# Reading the interface between a minibinder and an anti-sigma factor antagonist

The binder covered a mostly helical face of an anti-sigma factor antagonist from an Oscillospiraceae bacterium. Leucines and small residues made up the middle of this surface, with charged side chains around its rim.

Target sequence (possibly one domain of the protein): MKMQKDVTFSENEKTLIAYIKCDIDHHTARRMREKIDSELFLKKPQLLIIDFSDVGFMDSSGLGLILGRVERATALRASVRVVGLSPTLMKLVRLAGIERVPNLSVSK

Starting binder, 69 residues: NEEEASEELYEEFLRIMDLLLKLLMKLEEKKDESEEVEEEEKKIRKMFAKFRKWFMKFMKEEEEKQQQQ

Computed backbone of the complex, before any changes:
């Protein structure tokens, strides 16, 4: 039943990487943000990387996931980087103006 | 209660952003068809930016409430 994880993590001393493992909708985003926030609190990294390499689709819940993580990381004095966006998701992110948000960088 | 109201507001922001995002994607597919389409896209982008700023402000205020508890 719950054999597939929706987000997995790796870290070093200063960087926490969250690998998103499924498409993002209202339900998966809620679980993802809870898990990422727990890791941010426990590890207190300087940089959170959210890796979208395995994500084929997301709706506005994915944008909310990103924006909420920026606010959470900022409160913990960390920055956020989004990587691995497909061309389609990059277009979505650019249309939404996400790359203009302070404390967030977006790269291919 | 207050927690339920905050979650409902969060979900409402997401619903509005989803609507605006779908409209932006449709308008982007048609961007070269007319000046009217281009102007409508600009209007929707401004609305999206406004909701994005409100969402970030809401998240900051919620974080500050939790830190005081």
């Amino acid at each position: 039943m719950k054999m597939q994880k929706d987000v997995t993590f790796s870290e070093n001393e200063k960087t926490l990487i969250a690998y998103i493992k499924c498409d993002i909708d209202h339900h998966t985003a809620r679980r993802m943000r809870e898990k990422i926030d727990s890791e941010l609190f426990l590890k207190k990294p300087q940089l959170l990387i959210i890796d979208f390499s395995d994500v084929g689709f997301m709706d506005s819940s994915g944008l909310g996931l990103i924006l909420g993580r920026v606010e959470r990381a900022t409160a913990l004095r960390a920055s956020v980087r989004v990587v691995g966006l497909s061309p389609t998701l990059m277009k979505l992110v650019r249309l939404a103006g996400i790359e203009r948000v302070p404390n967030l960088s977006v790269s291919k | 209660n207050e927690e339920e109201a905050s979650e409902e507001l969060y979900e409402e922001f997401l619903r509005i952003m989803d609507l605006l995002l779908k409209l932006l994607m449709k308008l982007e597919e048609k961007k070269d068809e007319s000046e009217e389409v281009e102007e409508e896209e600009k209007k929707i982008r401004k609305m999206f930016a406004k909701f994005r700023k409100w969402f970030m402000k809401f998240m900051k205020e919620e974080e500050e409430k939790q830190q005081q508890q």

Binder helix 1 ran from target H26, R30 and R33, past S60, to L92 and L95. Helix 2 lay across target L95, A96, L67, E71 and R72.

All structures and outcomes here came from computation, not from an assay. Each mutant was compared with the parent, the best design up to that point.

## 1. M25R/R45L

When M25R/R45L was introduced, predicted binding weakened greatly. In the parent, M25 on helix 1 had grazed target L92 and L95, while R45 on helix 2 hydrogen-bonded to the L95 backbone. The mutant had no reliable pose. Placing a charge beside leucines and removing a hydrogen-bond donor were both plausible costs.

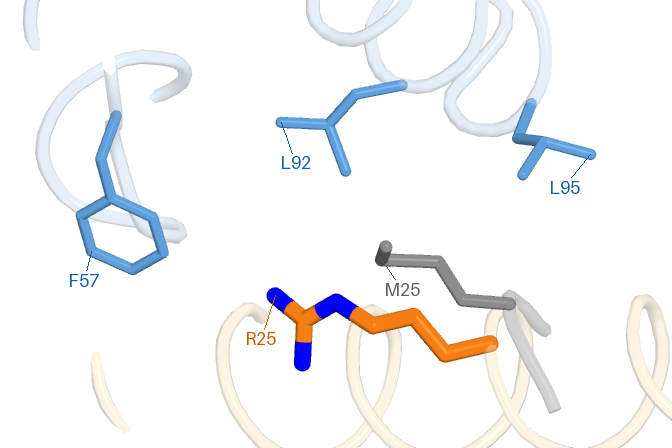
M25R laid onto the parent's pose near target F57, L92 and L95, with the old side chain gray, the new one orange and target residues blue. Throughout, dashed lines are the polar contacts of just the one model drawn; the text goes by what most predictions agree on, which may be fewer bonds.

## 2. Y10E/M56Q

With Y10E/M56Q, predicted binding went down. Binder Y10 had rested against target R33, and M56 against L67 and V70. The mutant could not be placed with confidence, but a polar glutamine may have suited that greasy patch less well than methionine.

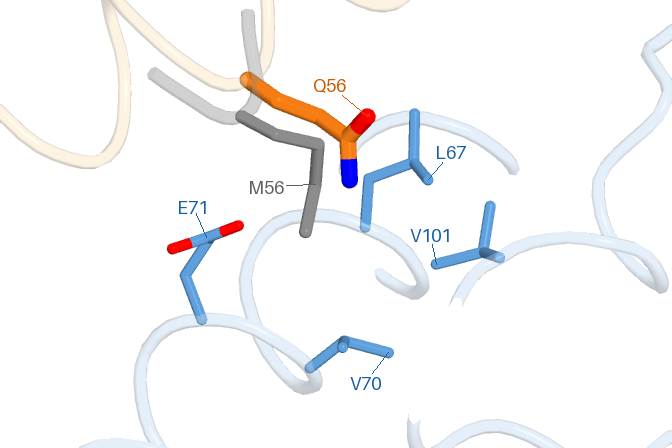
M56Q with target L67, V70, E71 and V101.

## 3. L14Q/R52W

Once L14Q/R52W was made, the binder was expected to grip far more loosely than the parent. L14 had leaned on target S61, and R52 had lain along L67 and G97 while hydrogen-bonding to the A96 backbone. No dependable pose emerged. A rigid tryptophan probably could not copy arginine's flexible reach, though either swap could have been responsible.

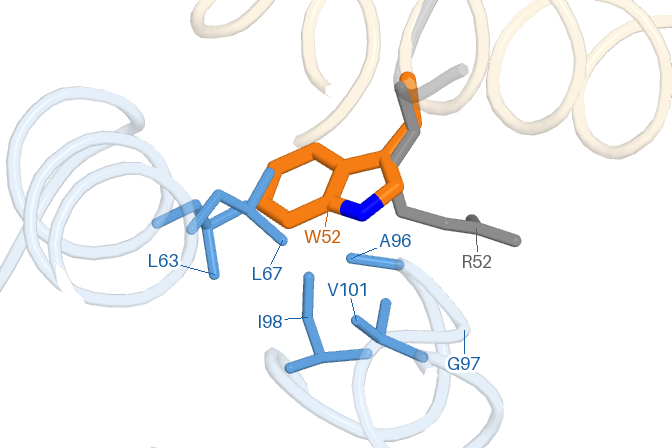
R52W laid onto the parent's pose near target L67, A96 and G97.

## 4. D18Q/M25L/E63N

The D18Q/M25L/E63N mutant outperformed the parent in predicted binding. On helix 1, Q18 kept aspartate's hydrogen bond to the target S60 backbone and added one to its side chain. L25 settled against target L95, which methionine had only brushed.

On helix 2, N63 traded a salt bridge with target R72 for hydrogen bonds to R72 and the E71 backbone, while binder K60 drew away from E71. Amides can both donate and accept hydrogen bonds, which may have suited these polar sites. No swap could be credited alone, and all three were carried forward.

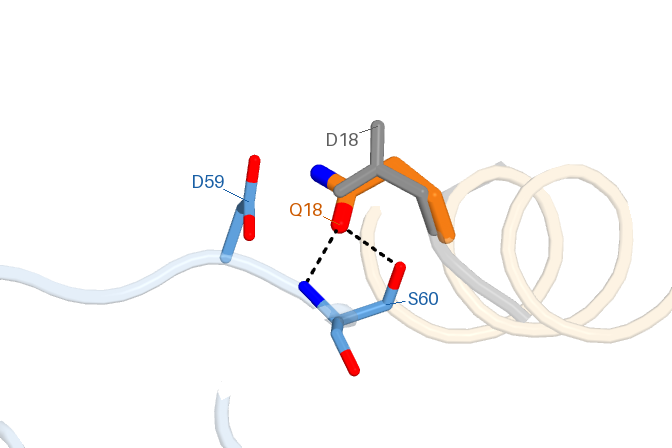
D18Q with target D59 and S60.

## 5. Y10N/E28S/F48L

Y10N/E28S/F48L was predicted to be strongly unfavorable for binding. The parent's Y10, E28 and F48 had touched target R33, L95 and A96, respectively. Each swap shortened a side chain, so lost packing was a reasonable guess, but the mutant's pose was too uncertain to confirm it.

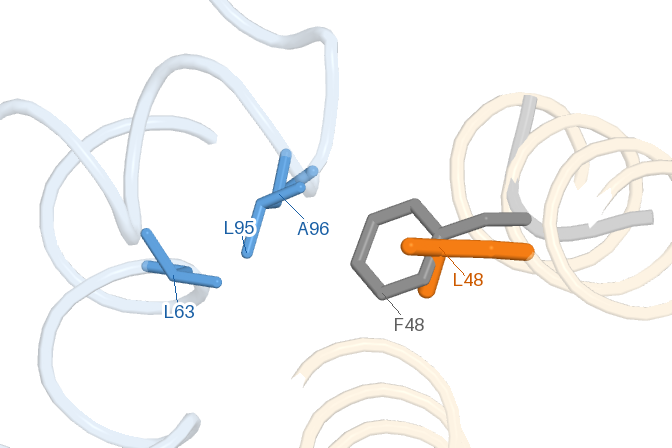
F48L with target L63, L95 and A96.

## 6. Y10F/E11A/F55Q

Carrying Y10F/E11A/F55Q, the binder formed a much weaker modelled interaction than the parent, with no trustworthy pose. Y10F kept the ring that had met target R33, but E11A removed the group hydrogen-bonded to target H26. F55Q put an amide where a ring had covered target G64 and L67, perhaps leaving that nonpolar surface poorly filled.

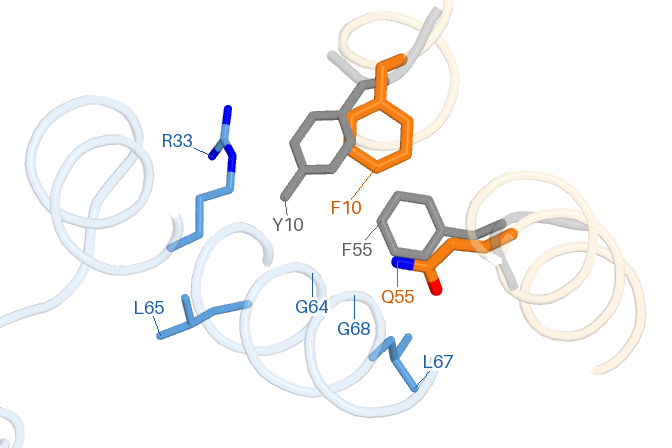
F55Q and Y10F laid onto the parent's pose near target R33, G64 and L67.

## 7. L14F/E28F/F55L

When L14F/E28F/F55L was introduced, predicted binding fell sharply. The parent's L14 had sat against target S61, E28 against L95, and F55 against G64 and L67. Every replacement was hydrophobic, yet no convincing pose was found, suggesting that shape mattered as well as greasiness.

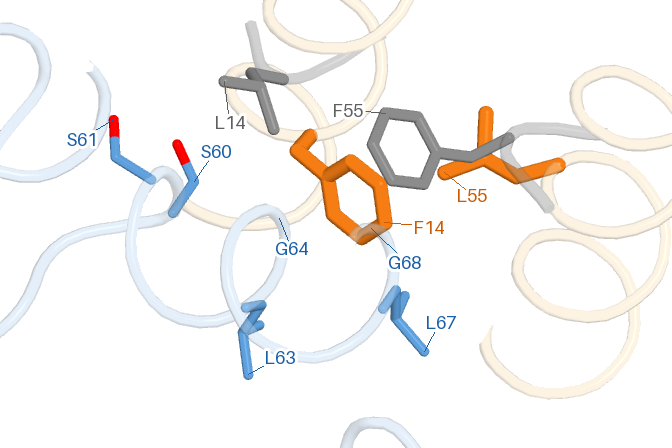
L14F and F55L with target S60, S61, G64 and L67.

## 8. M56L/N63D

With M56L/N63D, computed binding declined. L56 kept methionine's contact with target L67 and reached V101, but let go of V70 and E71. D63 formed a salt bridge with target R72, yet lost asparagine's bond to the E71 backbone and sat near E71's negative charge. Binder Q66 also lost its hydrogen bond to R72. Repulsion and altered packing may have outweighed the new bridge.

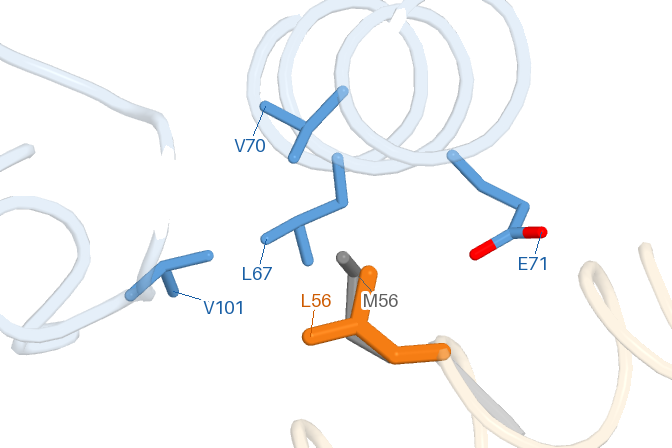
M56L with target L67, V70, E71 and V101.

## 9. F48Y/R52E

Once F48Y/R52E was made, the predicted grip was much looser than the parent's, and the pose was unresolved. F48Y added a hydroxyl to the ring that had met target A96. Glutamate at binder position 52 could not donate a hydrogen bond to the A96 backbone as arginine had, a likely contributor.

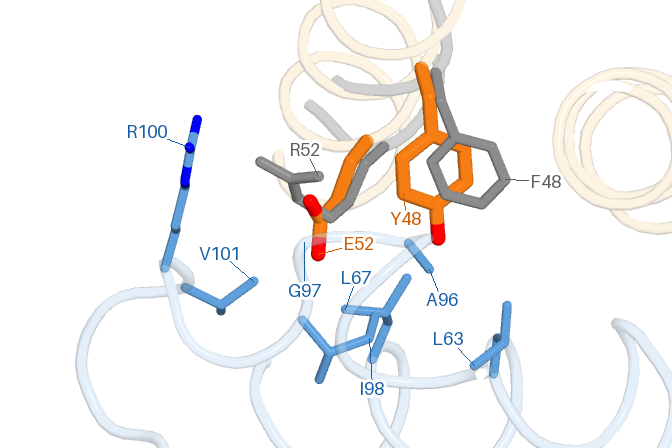
R52E and F48Y laid onto the parent's pose near target L67, A96 and R100.

## 10. Y10K/L14I/L24F

The Y10K/L14I/L24F mutant fell far short of the parent in predicted binding. These helix 1 positions had faced target R33, S61 and, loosely, L95. Lysine might have repelled R33, and isoleucine's branch near the backbone might have fitted poorly by S61, but no firm pose was available to check.

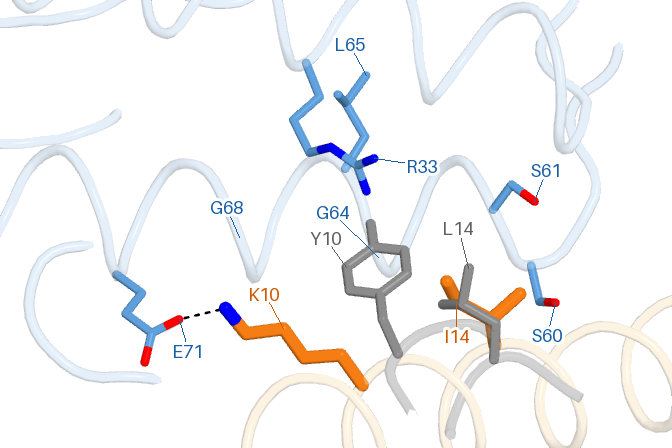
L14I and Y10K with target R33, S60 and S61.

## 11. E11K/L25F/F48P

E11K/L25F/F48P was computed to be highly unfavorable, leaving no credible pose. The swaps reversed the charge facing target H26, enlarged the side chain against L95, and replaced the ring over A96 with proline. Proline lacks the backbone NH that a helix needs, so helix 2 itself may have suffered.

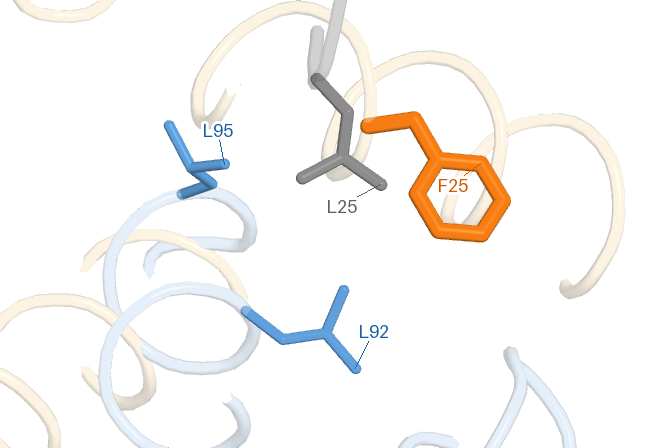
L25F laid onto the parent's pose near target L92 and L95.

## 12. Y10H/K60R

Carrying Y10H/K60R, the binder formed a stronger predicted interaction than the parent. H10 only skimmed target R33, where tyrosine had packed. R60, however, made a salt bridge with target E71, which lysine had hardly reached, and binder M56 gained contact with target V101. Arginine's longer reach offered a plausible explanation, although the swaps were not separated. Both entered the parent.

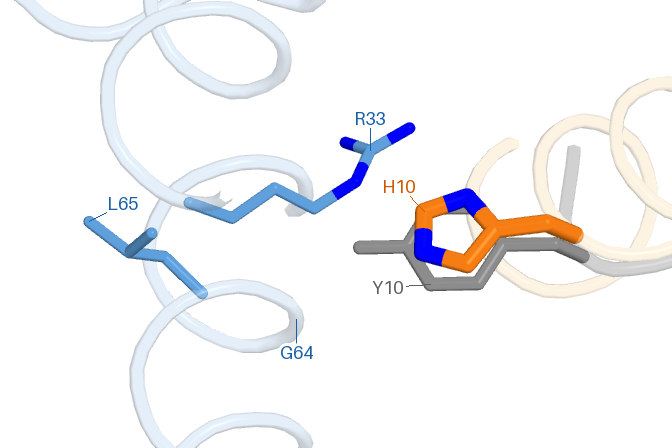
Y10H with target R33, G64 and L65.

## 13. L14N/N63D

When L14N/N63D was introduced, predicted binding weakened greatly and the pose shifted. N14 gave up leucine's packing on target S61 for hydrogen bonds to D59 and S60. D63 left target E71 and R72 to pair with R33, and binder Q18 lost its hold on the S60 backbone. The new polar contacts apparently did not compensate for the disturbed fit.

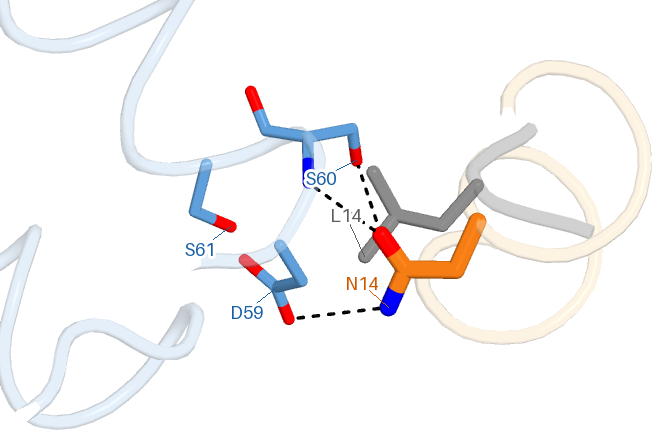
L14N with target D59, S60 and S61, the old binder laid onto the new pose.

## 14. E11K/L24Q/R52Y

With E11K/L24Q/R52Y, expected binding dropped steeply and the placement became uncertain. The parent's E11 had lightly touched target H26 and R33, and L24 had brushed L95. Lysine near that basic rim may have been costly, as may losing R52's hydrogen bond to the target A96 backbone.

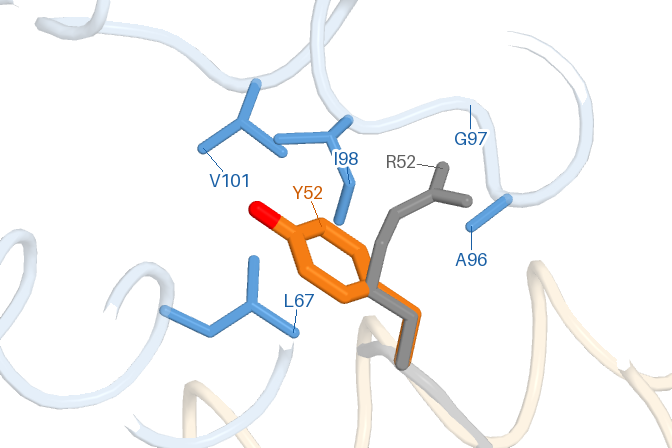
R52Y laid onto the parent's pose near target L67, A96 and V101.

## 15. Q18L/F48T

Once Q18L/F48T was made, the binder was predicted to hold on far more loosely than the parent. Leucine could not reproduce Q18's hydrogen bonds to target S60, and threonine offered much less surface than F48 had laid on A96. Either loss could explain why no clear pose formed.

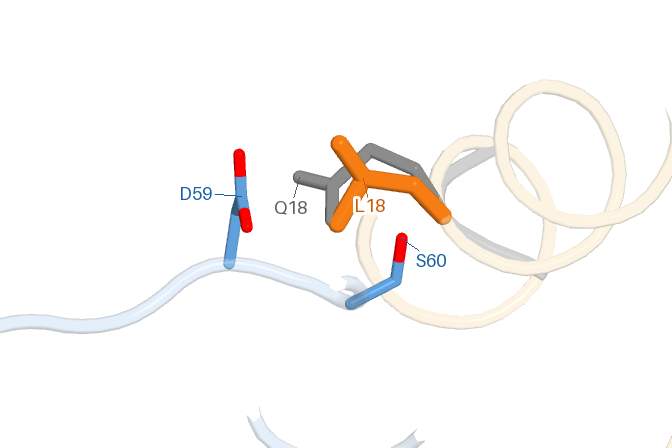
Q18L laid onto the parent's pose near target D59 and S60.

## 16. L21M/F48I

The L21M/F48I mutant greatly underperformed the parent in modelled binding. M21 extended leucine's contact with target L92 to L63, L95 and A96, and I48 still touched A96. Elsewhere, binder L25 left target L92 and binder N63 lost its bond to the E71 backbone. These mixed changes did not explain so large a decline.

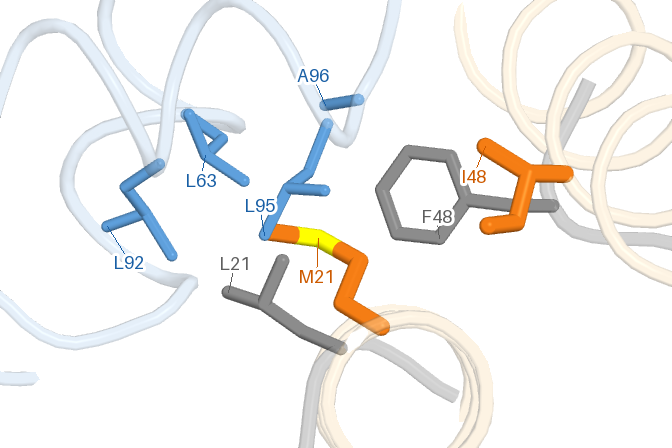
L21M and F48I with target L63, L92, L95 and A96.

## 17. E28D/E41L

E28D/E41L was predicted to be favorable for binding. Binder E28 had packed against target K91 and L95, whereas the shorter D28 formed a salt bridge with K91 and kept L95. L41 made no lasting target contact, where glutamate had grazed L95. Binder M17 also came to rest on target S60 and L63. Better charge pairing may have helped, though neither swap was tested alone. The parent took on both.

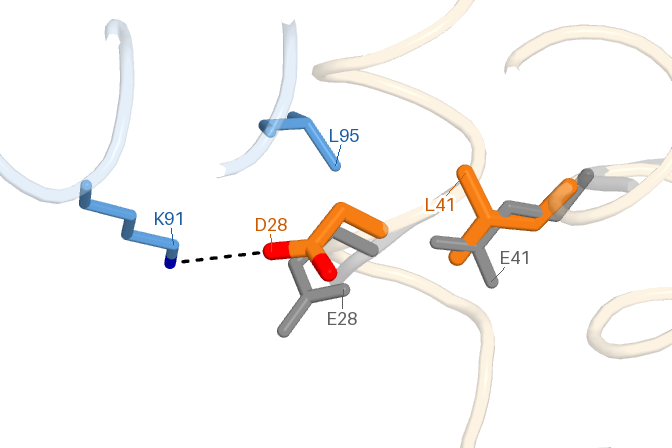
E28D and E41L with target K91 and L95.

## 18. D28S/F48L/N63Y

Carrying D28S/F48L/N63Y, the binder formed a far weaker predicted interaction than the parent. S28 lost aspartate's contacts with target K91 and L95, while L48 still met A96. Y63 lay against target R72 and A75 without asparagine's hydrogen bonds. Giving up polar anchors at both ends of the interface probably contributed.

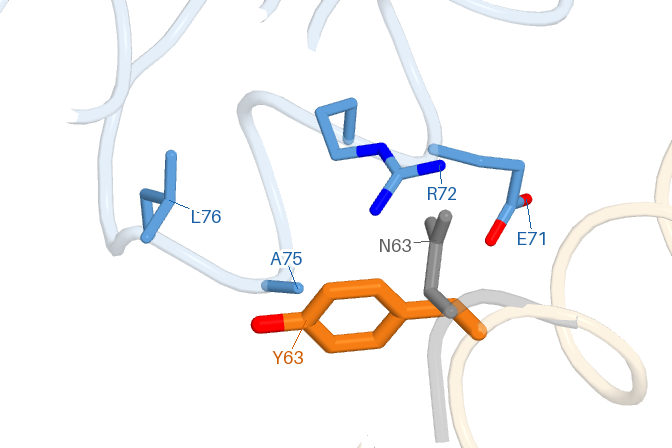
N63Y with target E71, R72 and A75.

## 19. E7Q/Q67A

When E7Q/Q67A was introduced, predicted binding stayed about the same. Q7 lost glutamate's salt bridge with target R33 and merely skimmed R30, while A67 dropped a faint contact with target A75. These peripheral contacts seemed to contribute little. The parent was retained.

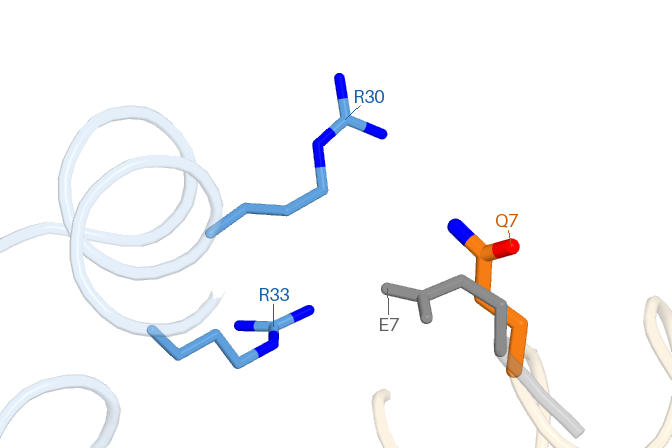
E7Q with target R30 and R33.

## What the predictions favored

The best design was mutant 17, which combined Y10H/D18Q/M25L/E28D/E41L/K60R/E63N. It had a confidently modelled interface and was predicted to bind far better than the starting design.

Final sequence: NEEEASEELHEEFLRIMQLLLKLLLKLDEKKDESEEVEEELKKIRKMFAKFRKWFMKFMREENEKQQQQ

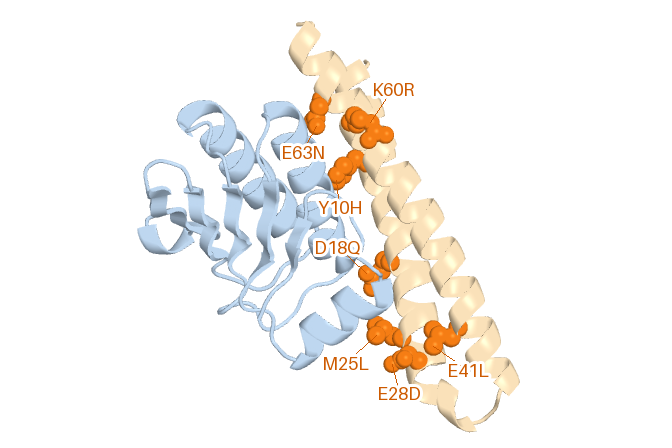
The final complex, with the target pale blue, the binder pale orange and side chains that differ from the start as orange spheres.

Because swaps always came in groups, preferences at single positions remained inferences. The predictions favored a closely fitted hydrophobic center: binder L14 on target S61, M17 and L21 on L63, L25 on L92 and L95, F48 on A96, F55 over G64 and L67, and M56 and M59 along the stretch from L67 to E71.

Around that center, they favored specific polar partners. Binder R45 and R52 donated hydrogen bonds to the target backbone from R94 to A96. The amides Q18 and N63 suited target S60 and the E71–R72 pair, respectively. Binder D28 and R60 supplied opposite charges for target K91 and E71, and E11 hydrogen-bonded to target H26.

The predictions argued against replacing binder L14, F48, R52 or F55, even with similar residues, since every mutant that did so fared much worse. Lysine at binder position 10 or 11, aspartate at 63 and polar residues in the hydrophobic center also appeared only in mutants predicted to bind more weakly, and were best avoided.